# Side-chain swaps in a minibinder against an Aspergillus F-box protein

The target is an F-box domain-containing protein from Aspergillus subgen. Circumdati.

Target sequence: MEVPMGCFTKIPMEILLEIASLLDIKCLSNLLAANEDIAAHCLHLVTLPRLVHVIQQIDIDSLMNLLIVGIEPNTTDSEGNTLLAIAMKRSETVEENVPQNGEERAKEKPRQSDKLPELIALLLLCDADPKLPNRYNRLPLDFASLEILKNRELCAALYEEGARVTDLATVGRIYEFYEEASTKT

Starting minibinder: MIDQRLLEAIAFAIAFSDNPEAIEEKLKEYKSPEELIEDILEILAEDEDPAKFVIKMLREIKKEVK

The two are predicted to dock like this:
Amino acid sequence: MEVPMGCFTKIPMEILLEIASLLDIKCLSNLLAANEDIAAHCLHLVTLPRLVHVIQQIDIDSLMNLLIVGIEPNTTDSEGNTLLAIAMKRSETVEENVPQNGEERAKEKPRQSDKLPELIALLLLCDADPKLPNRYNRLPLDFASLEILKNRELCAALYEEGARVTDLATVGRIYEFYEEASTKT
Amino acid sequence: MIDQRLLEAIAFAIAFSDNPEAIEEKLKEYKSPEELIEDILEILAEDEDPAKFVIKMLREIKKEVK
């Protein structure tokens, strides 16, 4: 939606809330990023399902806008998963040929596999904490696909912030061909 | 016995080394944890662009192994 920002200063707050409540999350994130007064009153419209949707669509621009306007980077879902854990869970479902919502893109466009590490790096830049376990005592990195675990620069950033994997099953995903190396002597 | 922290570091060493096969061979030798860490550090040091965070992990674990 391309509404000039100056118009919003003339609208009663009740009407502005009604308008904002009808926006999809991409439009809402742009609106909140454009005006601090609107963000102060409308931030509650950014619900957890909408944040999860942004991450599942790997929508870096919307996520950046939301984090800048004050969305808590360590917010959790009902299982205690932080946004970082949710992004790691998304890595298990990244497919080369899955079209994104909206227009289908040509194969030479950036792949979801290239964008998700950038989204995870954005979360880290904005103080997402990789040390926060969910209700089952699982850390965000425990959910990562092998593709994320093999991303050297991302793993270096995660470990600088104190990331860990928590159990042998998770370590086993790193070791797919080397599980015999854990045998006793 | 190899603890989980060492297994984690070895997994990343294999993932990021130019020569993961050399690391695998050292795993089959069943050496002490300290000797295994030293062998892996030597292999990682020969990489063109060694993974510094893995080297740091291994050095920290080595200080704690007794």
């Amino acid at each position: 939606m391309e509404v000039p920002m100056g118009c919003f200063t003339k609208i009663p707050m009740e009407i502005l809330l009604e308008i904002a409540s009808l926006l999809d999350i991409k439009c809402l994130s742009n609106l909140l990023a454009a005006n601090e007064d609107i963000a102060a009153h409308c931030l509650h419209l950014v619900t957890l399902p909408r944040l999860v949707h942004v991450i599942q669509q790997i929508d870096i621009d919307s996520l950046m806008n939301l984090l800048i306007v004050g969305i808590e980077p360590n917010t959790t879902d009902s299982e205690g998963n932080t946004l970082l854990a949710i992004a790691m869970k998304r890595s298990e479902t990244v497919e080369e040929n899955v079209p994104q919502n909206g227009e289908e893109r040509a194969k030479e466009k950036p792949r979801q596999s290239d964008k998700l590490p950038e989204l995870i790096a954005l979360l880290l830049l904005c103080d997402a904490d990789p040390k926060l376990p969910n209700r089952y005592n699982r850390l965000p990195l425990d959910f990562a696909s092998l593709e994320i675990l093999k991303n050297r620069e991302l793993c270096a950033a995660l470990y600088e912030e104190g990331a860990r994997v928590t159990d042998l099953a998770t370590v086993g995903r790193i070791y797919e061909f080397y599980e015999e190396a854990s045998t006793k002597t | 016995m190899i603890d989980q922290r060492l297994l984690e570091a070895i997994a990343f060493a294999i993932a990021f080394s130019d020569n993961p096969e050399a690391i695998e061979e050292k795993l089959k030798e069943y050496k002490s944890p300290e000797e295994l860490i030293e062998d892996i550090l030597e292999i990682l040091a020969e990489d063109e662009d060694p993974a510094k965070f893995v080297i740091k992990m291994l050095r920290e674990i080595k200080k704690e192994v007794k």

All structures and effects on binding described here come from computation, and none has been measured.

## Design 1: M to W at position 57

Swapping M to W at binder position 57 is predicted to diminish binding. In helix 4, M57 rests against target Y159, whereas the variant has no reliably modelled binding mode. The bulky indole may fit less easily here than a flexible chain. The starting sequence remains the current lead.

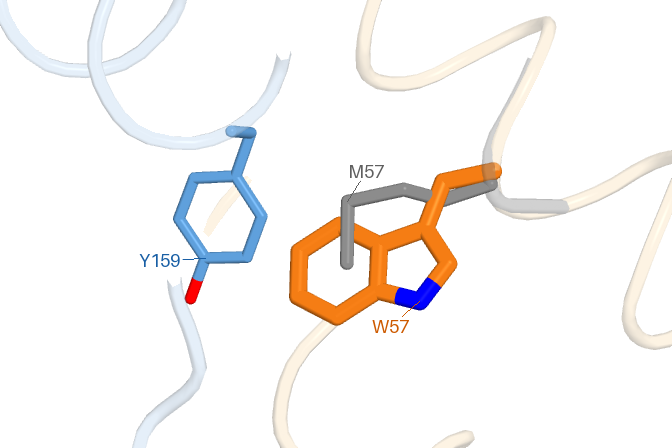
M to W at position 57, overlaid on the earlier pose, with the old side chain gray, the new one orange and target Y159 blue. Only one of the repeated predictions is pictured each time, with dashes for its possible hydrogen bonds; only those that persist from model to model count as bonds in the text.

## Design 2: Y to T at position 30, P to R at position 50

With Y to T at position 30 and P to R at position 50, the binder is predicted to bind more weakly. Both positions lie in loops. Y30 has no lasting target contact, but the P50 backbone hydrogen-bonds to target R152. Arginine might loosen this loop or repel R152, though the new pose is uncertain and either swap could be responsible. Neither is kept.

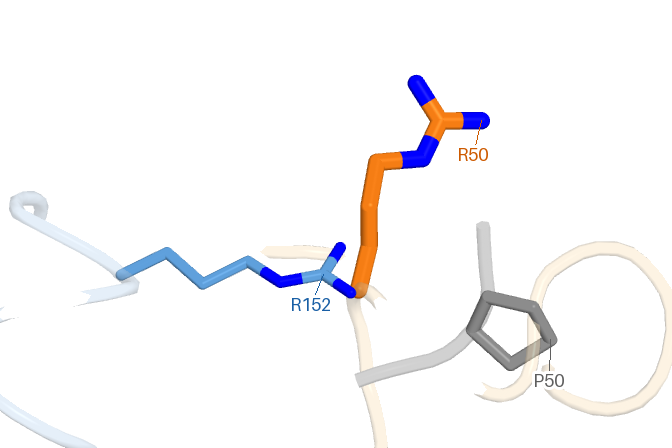
P to R at position 50, overlaid on the earlier pose beside target R152.

## Design 3: I to V at position 10, F to E at position 16

Combining I to V at position 10 with F to E at position 16 makes binding less likely, by the model. In helix 1, I10 grazes target Y175 and F16 lies against target R152. Glutamate could in principle pair with that arginine, but no dependable complex emerges. Lost nonpolar surface at either position may be the cause, and the current lead stands.

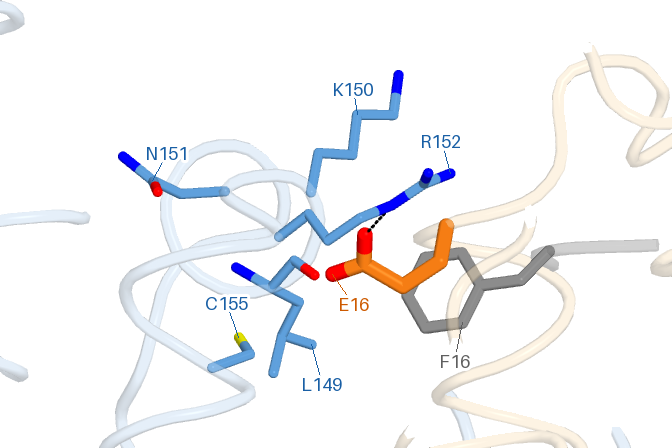
F to E at position 16, with target L149, K150, N151, R152 and C155.

## Design 4: F to L at position 53

The single swap of F to L at position 53 is predicted to diminish binding and is dropped. From helix 4, F53 covers target C155, A156 and Y159, while the leucine variant cannot be placed with confidence. Since leucine is also hydrophobic, the size and flat shape of the phenyl ring probably matter.

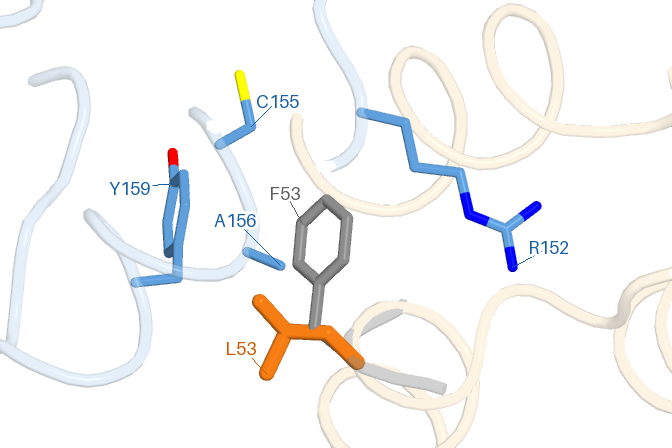
F to L at position 53, overlaid on the earlier pose near target C155, A156 and Y159.

## Design 5: Q to T at position 4, Y to Q at position 30, P to Q at position 50

Weaker binding is predicted for Q to T at position 4, Y to Q at position 30 and P to Q at position 50. In helix 1, Q4 hydrogen-bonds to the backbone of target V165 and T166 and touches T166 and D167. Binder P50 makes a backbone bond to target R152, and Y30 has no regular partner. Shorter reach at position 4 or a looser loop could contribute, but the variant's placement is too uncertain to tell. The current lead is unchanged.

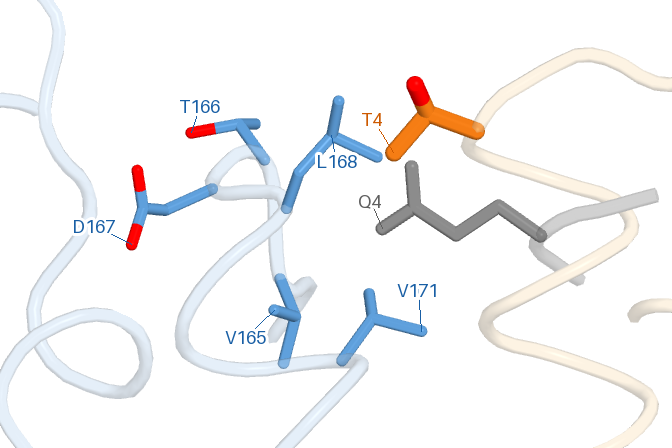
Q to T at position 4, with target V165, T166, D167, L168 and V171.

## Design 6: I to L at position 14

Swapping I to L at position 14 is predicted to boost binding. Isoleucine at this helix 1 site contacts target Y178, and leucine reaches both Y175 and Y178. The two side chains are isomers, so the gain plausibly comes from moving the branch point outward, with leucine's preference for helices perhaps helping. This design becomes the current lead.

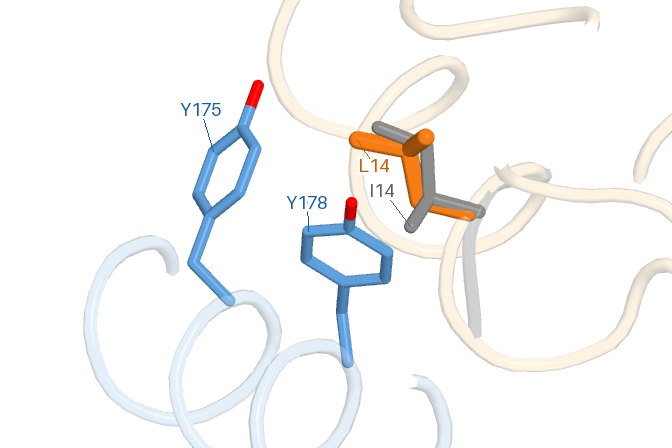
I to L at position 14 beside target Y175 and Y178, with the old binder overlaid on the new pose.

## Design 7: F to M at position 12

After F to M at position 12, the binder is predicted to bind far more weakly. F12 projects from helix 1 onto target C155, Y159 and I174, and its replacement leaves no trustworthy pose. This largely nonpolar patch appears to need a broad, rigid ring, which methionine lacks. F12 stays.

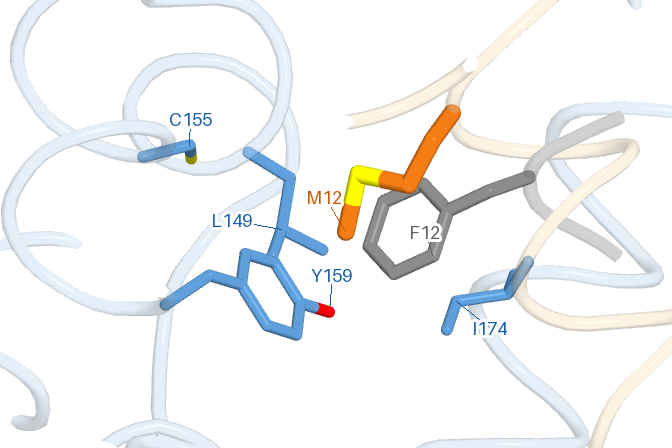
F to M at position 12, with target L149, C155, Y159 and I174.

## Design 8: Q to F at position 4, E to K at position 21, E to F at position 24

Together, Q to F at position 4, E to K at position 21 and E to F at position 24 make binding more likely, by the model. Position 4 gives up its hydrogen bonds to the target backbone and spreads across V165, T166, D167, L168 and V171. In helix 2, position 24 trades a hydrogen bond to target Y178 for packing against Y178 and E179. Position 21, previously without a stable contact, brushes target Y178 and S182.

Elsewhere, binder I10 settles against target Y175, while binder F16 loses contact with target F177 and binder K56 loses a salt bridge to target E160. Broader packing seems to outweigh these losses, although no single swap can be credited. All three enter the current lead.

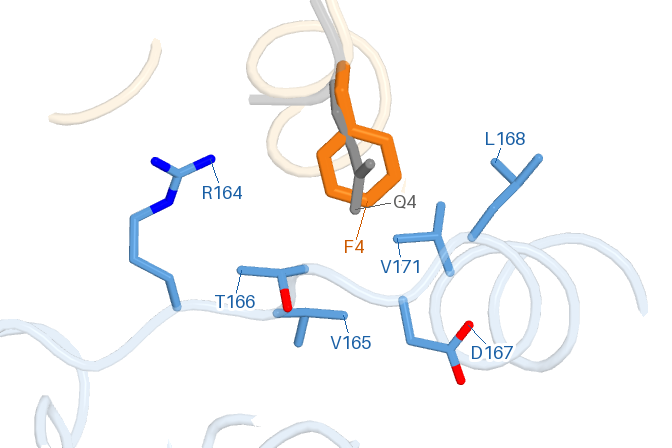
Q to F at position 4, with target R164 through L168 and V171.

## Design 9: P to F at position 20, F to A at position 24, K to R at position 56

Together, P to F at position 20, F to A at position 24 and K to R at position 56 are predicted to diminish binding. In helix 2, F20 keeps proline's contact with target Y178 and adds A181 and S182, but the backbone hydrogen bond to Y178 disappears. Binder A24 only skims target S182, leaving Y178 and E179. In helix 4, R56 turns a marginal contact with target E160 into a salt bridge. The gains apparently fail to repay the losses around Y178, and the swaps are discarded.

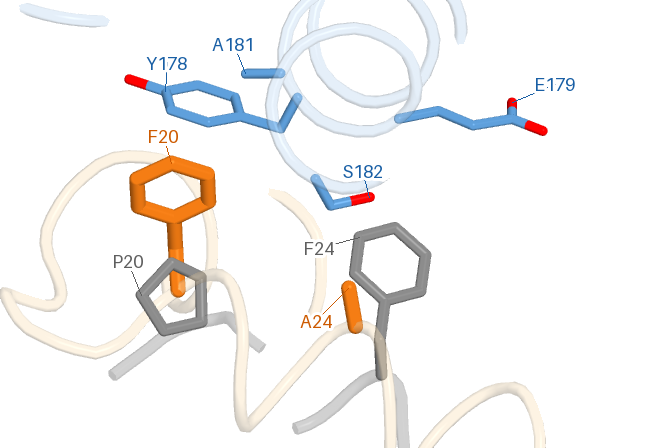
P to F at position 20 and F to A at position 24, with target Y178, E179, A181 and S182.

## Design 10: I to K at position 10, F to M at position 53

A binder carrying I to K at position 10 and F to M at position 53 is far less likely to bind, by the model. K10 retains only a faint contact with target Y175, where I10 sits firmly. Binder M53 meets the same target residues as F53: C155, A156 and Y159. The contacts alone do not explain so large a drop. Neither swap is retained.

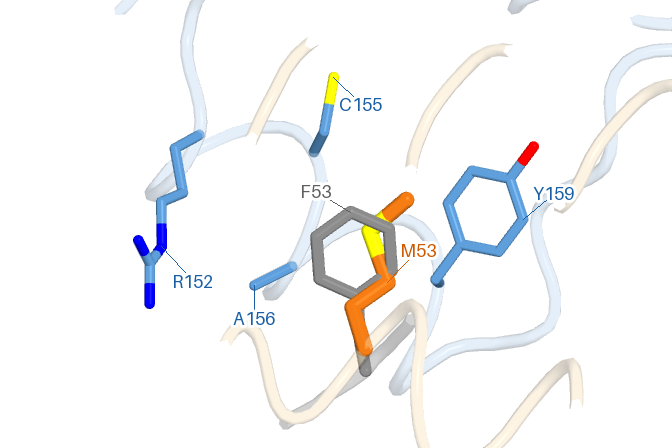
F to M at position 53, with target R152, C155, A156 and Y159.

## Design 11: A to I at position 15, M to R at position 57

With A to I at position 15 and M to R at position 57, the binder is predicted to bind far more tightly. In helix 1, A15 hardly reaches target I174, whereas I15 engages L149, K150, I174 and Y178. Binder R57 preserves the contact with target Y159, though it brings a like charge near target R164.

Binder E8 and F24 gain contacts with target V171 and Y175, respectively, and binder K56 regains its salt bridge to target E160. Binder F12 loses target I174. Filling spare room at position 15 is a plausible explanation, but the swaps are not tested separately. Both join the current lead.

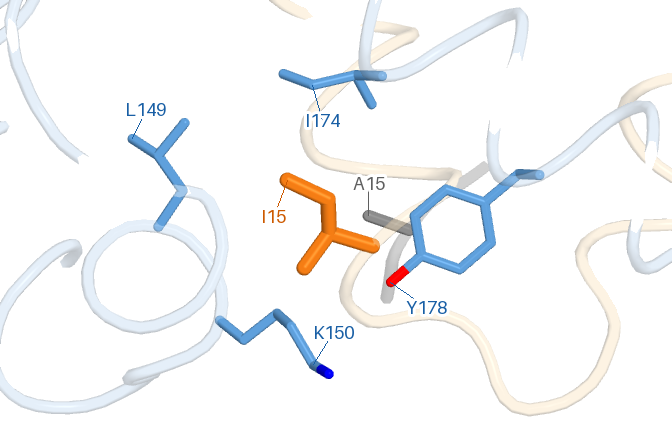
A to I at position 15, with target L149, K150, I174 and Y178.

## Design 12: A to D at position 9, A to I at position 11, F to N at position 53

Much weaker binding is predicted for A to D at position 9, A to I at position 11 and F to N at position 53. In helix 1, A9 makes no consistent contact, while A11 sits against target I174 and Y175. Isoleucine may crowd that spot, and asparagine removes the ring facing target C155, A156 and Y159. Without a credible pose, the causes remain unresolved. The current lead holds.

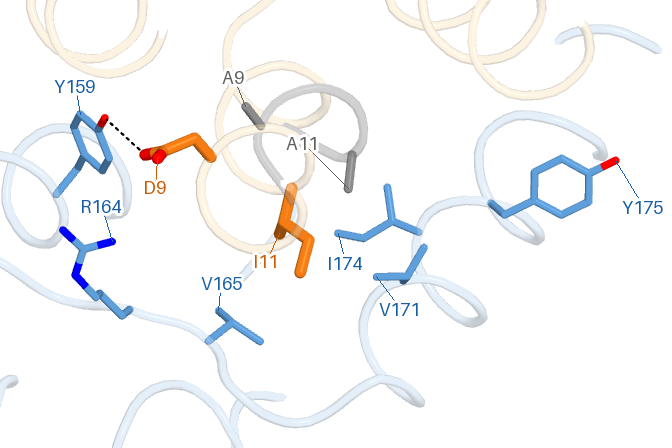
A to I at position 11 and A to D at position 9, with target residues including Y159, I174 and Y175.

## Design 13: F to Y at position 53, R to W at position 57

Pairing F to Y at position 53 with R to W at position 57 is predicted to diminish binding sharply. Both original residues lean on target Y159, and the variant finds no convincing pose. Tryptophan would remove the like charge near target R164, but it is already unfavorable alone in design 1, so the effect of the tyrosine hydroxyl is unclear. Both swaps are dropped.

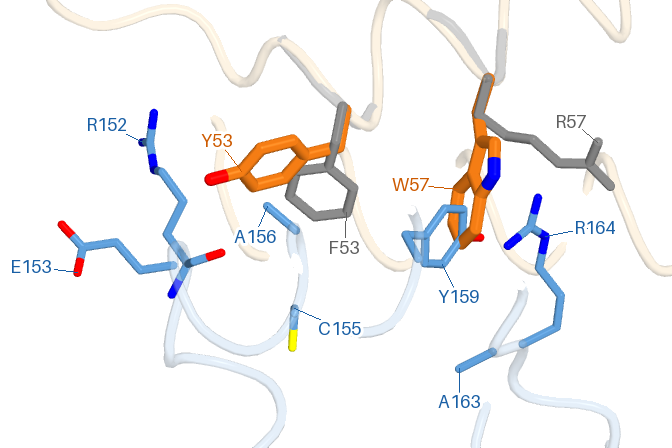
F to Y at position 53 and R to W at position 57, overlaid on the earlier pose near target C155, A156, Y159 and R164.

## Design 14: F to Q at position 4, L to M at position 14, K to E at position 21

The set of F to Q at position 4, L to M at position 14 and K to E at position 21 makes binding much less likely, by the model. In the current lead, F4 covers target V165 through L168 and V171, L14 spans target Y175 and Y178, and K21 meets target S182. The variant's pose is uncertain. Poorer packing at any of these sites could contribute, and no swap is kept.

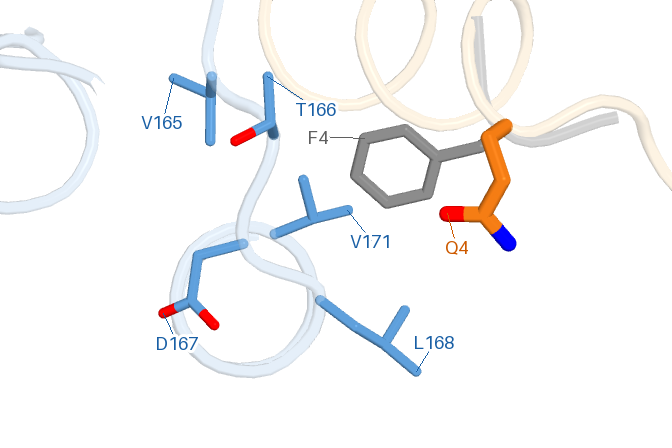
F to Q at position 4, overlaid on the earlier pose near target V165 through L168 and V171.

## Design 15: L to K at position 27

Swapping L to K at position 27 is predicted to diminish binding greatly. In helix 2, L27 only grazes target Y175, and K27 has no persistent contact. However, binder L7 loses its backbone hydrogen bond to Y175, and binder E8 loses packing against target R164 and V171. Leucine may therefore support the fold that positions helix 1. L27 stays.

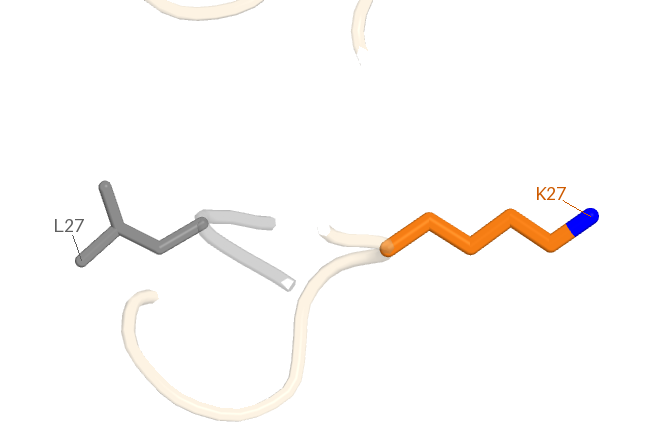
L to K at position 27, with the old binder overlaid on the new pose and no target residue near enough to draw.

## Design 16: F to M at position 4, L to H at position 14, R to W at position 57

With F to M at position 4, L to H at position 14 and R to W at position 57, the binder is predicted to bind far more weakly. The swaps remove the ring lying along target V165 through L168, make the partner of target Y175 and Y178 more polar, and enlarge the neighbor of target Y159. Each could hurt, but no reliable pose is available to distinguish them. None is adopted.

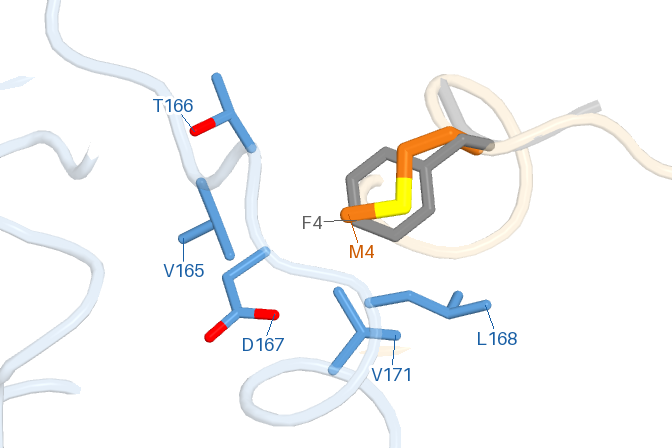
F to M at position 4, with target V165, T166, D167, L168 and V171.

## What the predictions favor

Design 11 is the best overall and is predicted to bind far more tightly than the start. It carries F4, L14, I15, K21, F24 and R57, accumulated from designs 6, 8 and 11.

Final sequence: MIDFRLLEAIAFALIFSDNPKAIFEKLKEYKSPEELIEDILEILAEDEDPAKFVIKRLREIKKEVK

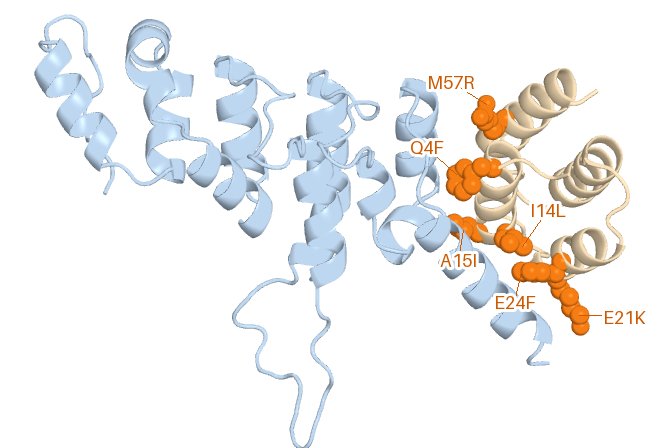
The final complex, with the target pale blue, the binder pale orange and side chains that differ from the start as orange spheres.

The predictions favor closely fitted hydrophobic side chains around target Y159, Y175 and Y178. Single swaps support phenylalanine at binder positions 12 and 53, facing target C155 and Y159, and leucine at position 14, spanning Y175 and Y178. Combined swaps suggest phenylalanine at position 4 along target V165 through L168, isoleucine at 15 between target L149 and I174, and phenylalanine at 24 against Y175 and Y178.

Polar contacts border this modelled packing: binder E8 hydrogen-bonds to target Y159 and the V165 backbone, while binder D49 and K56 form salt bridges with target R152 and E160, respectively.

The predictions disfavor giving up the phenyl ring at position 12 or 53, placing tryptophan at 57, where flexible chains are tolerated, and placing lysine at 27, despite its minimal target contact. Less certainly, they argue against shrinking position 24, enlarging position 11 or adding charge at position 10.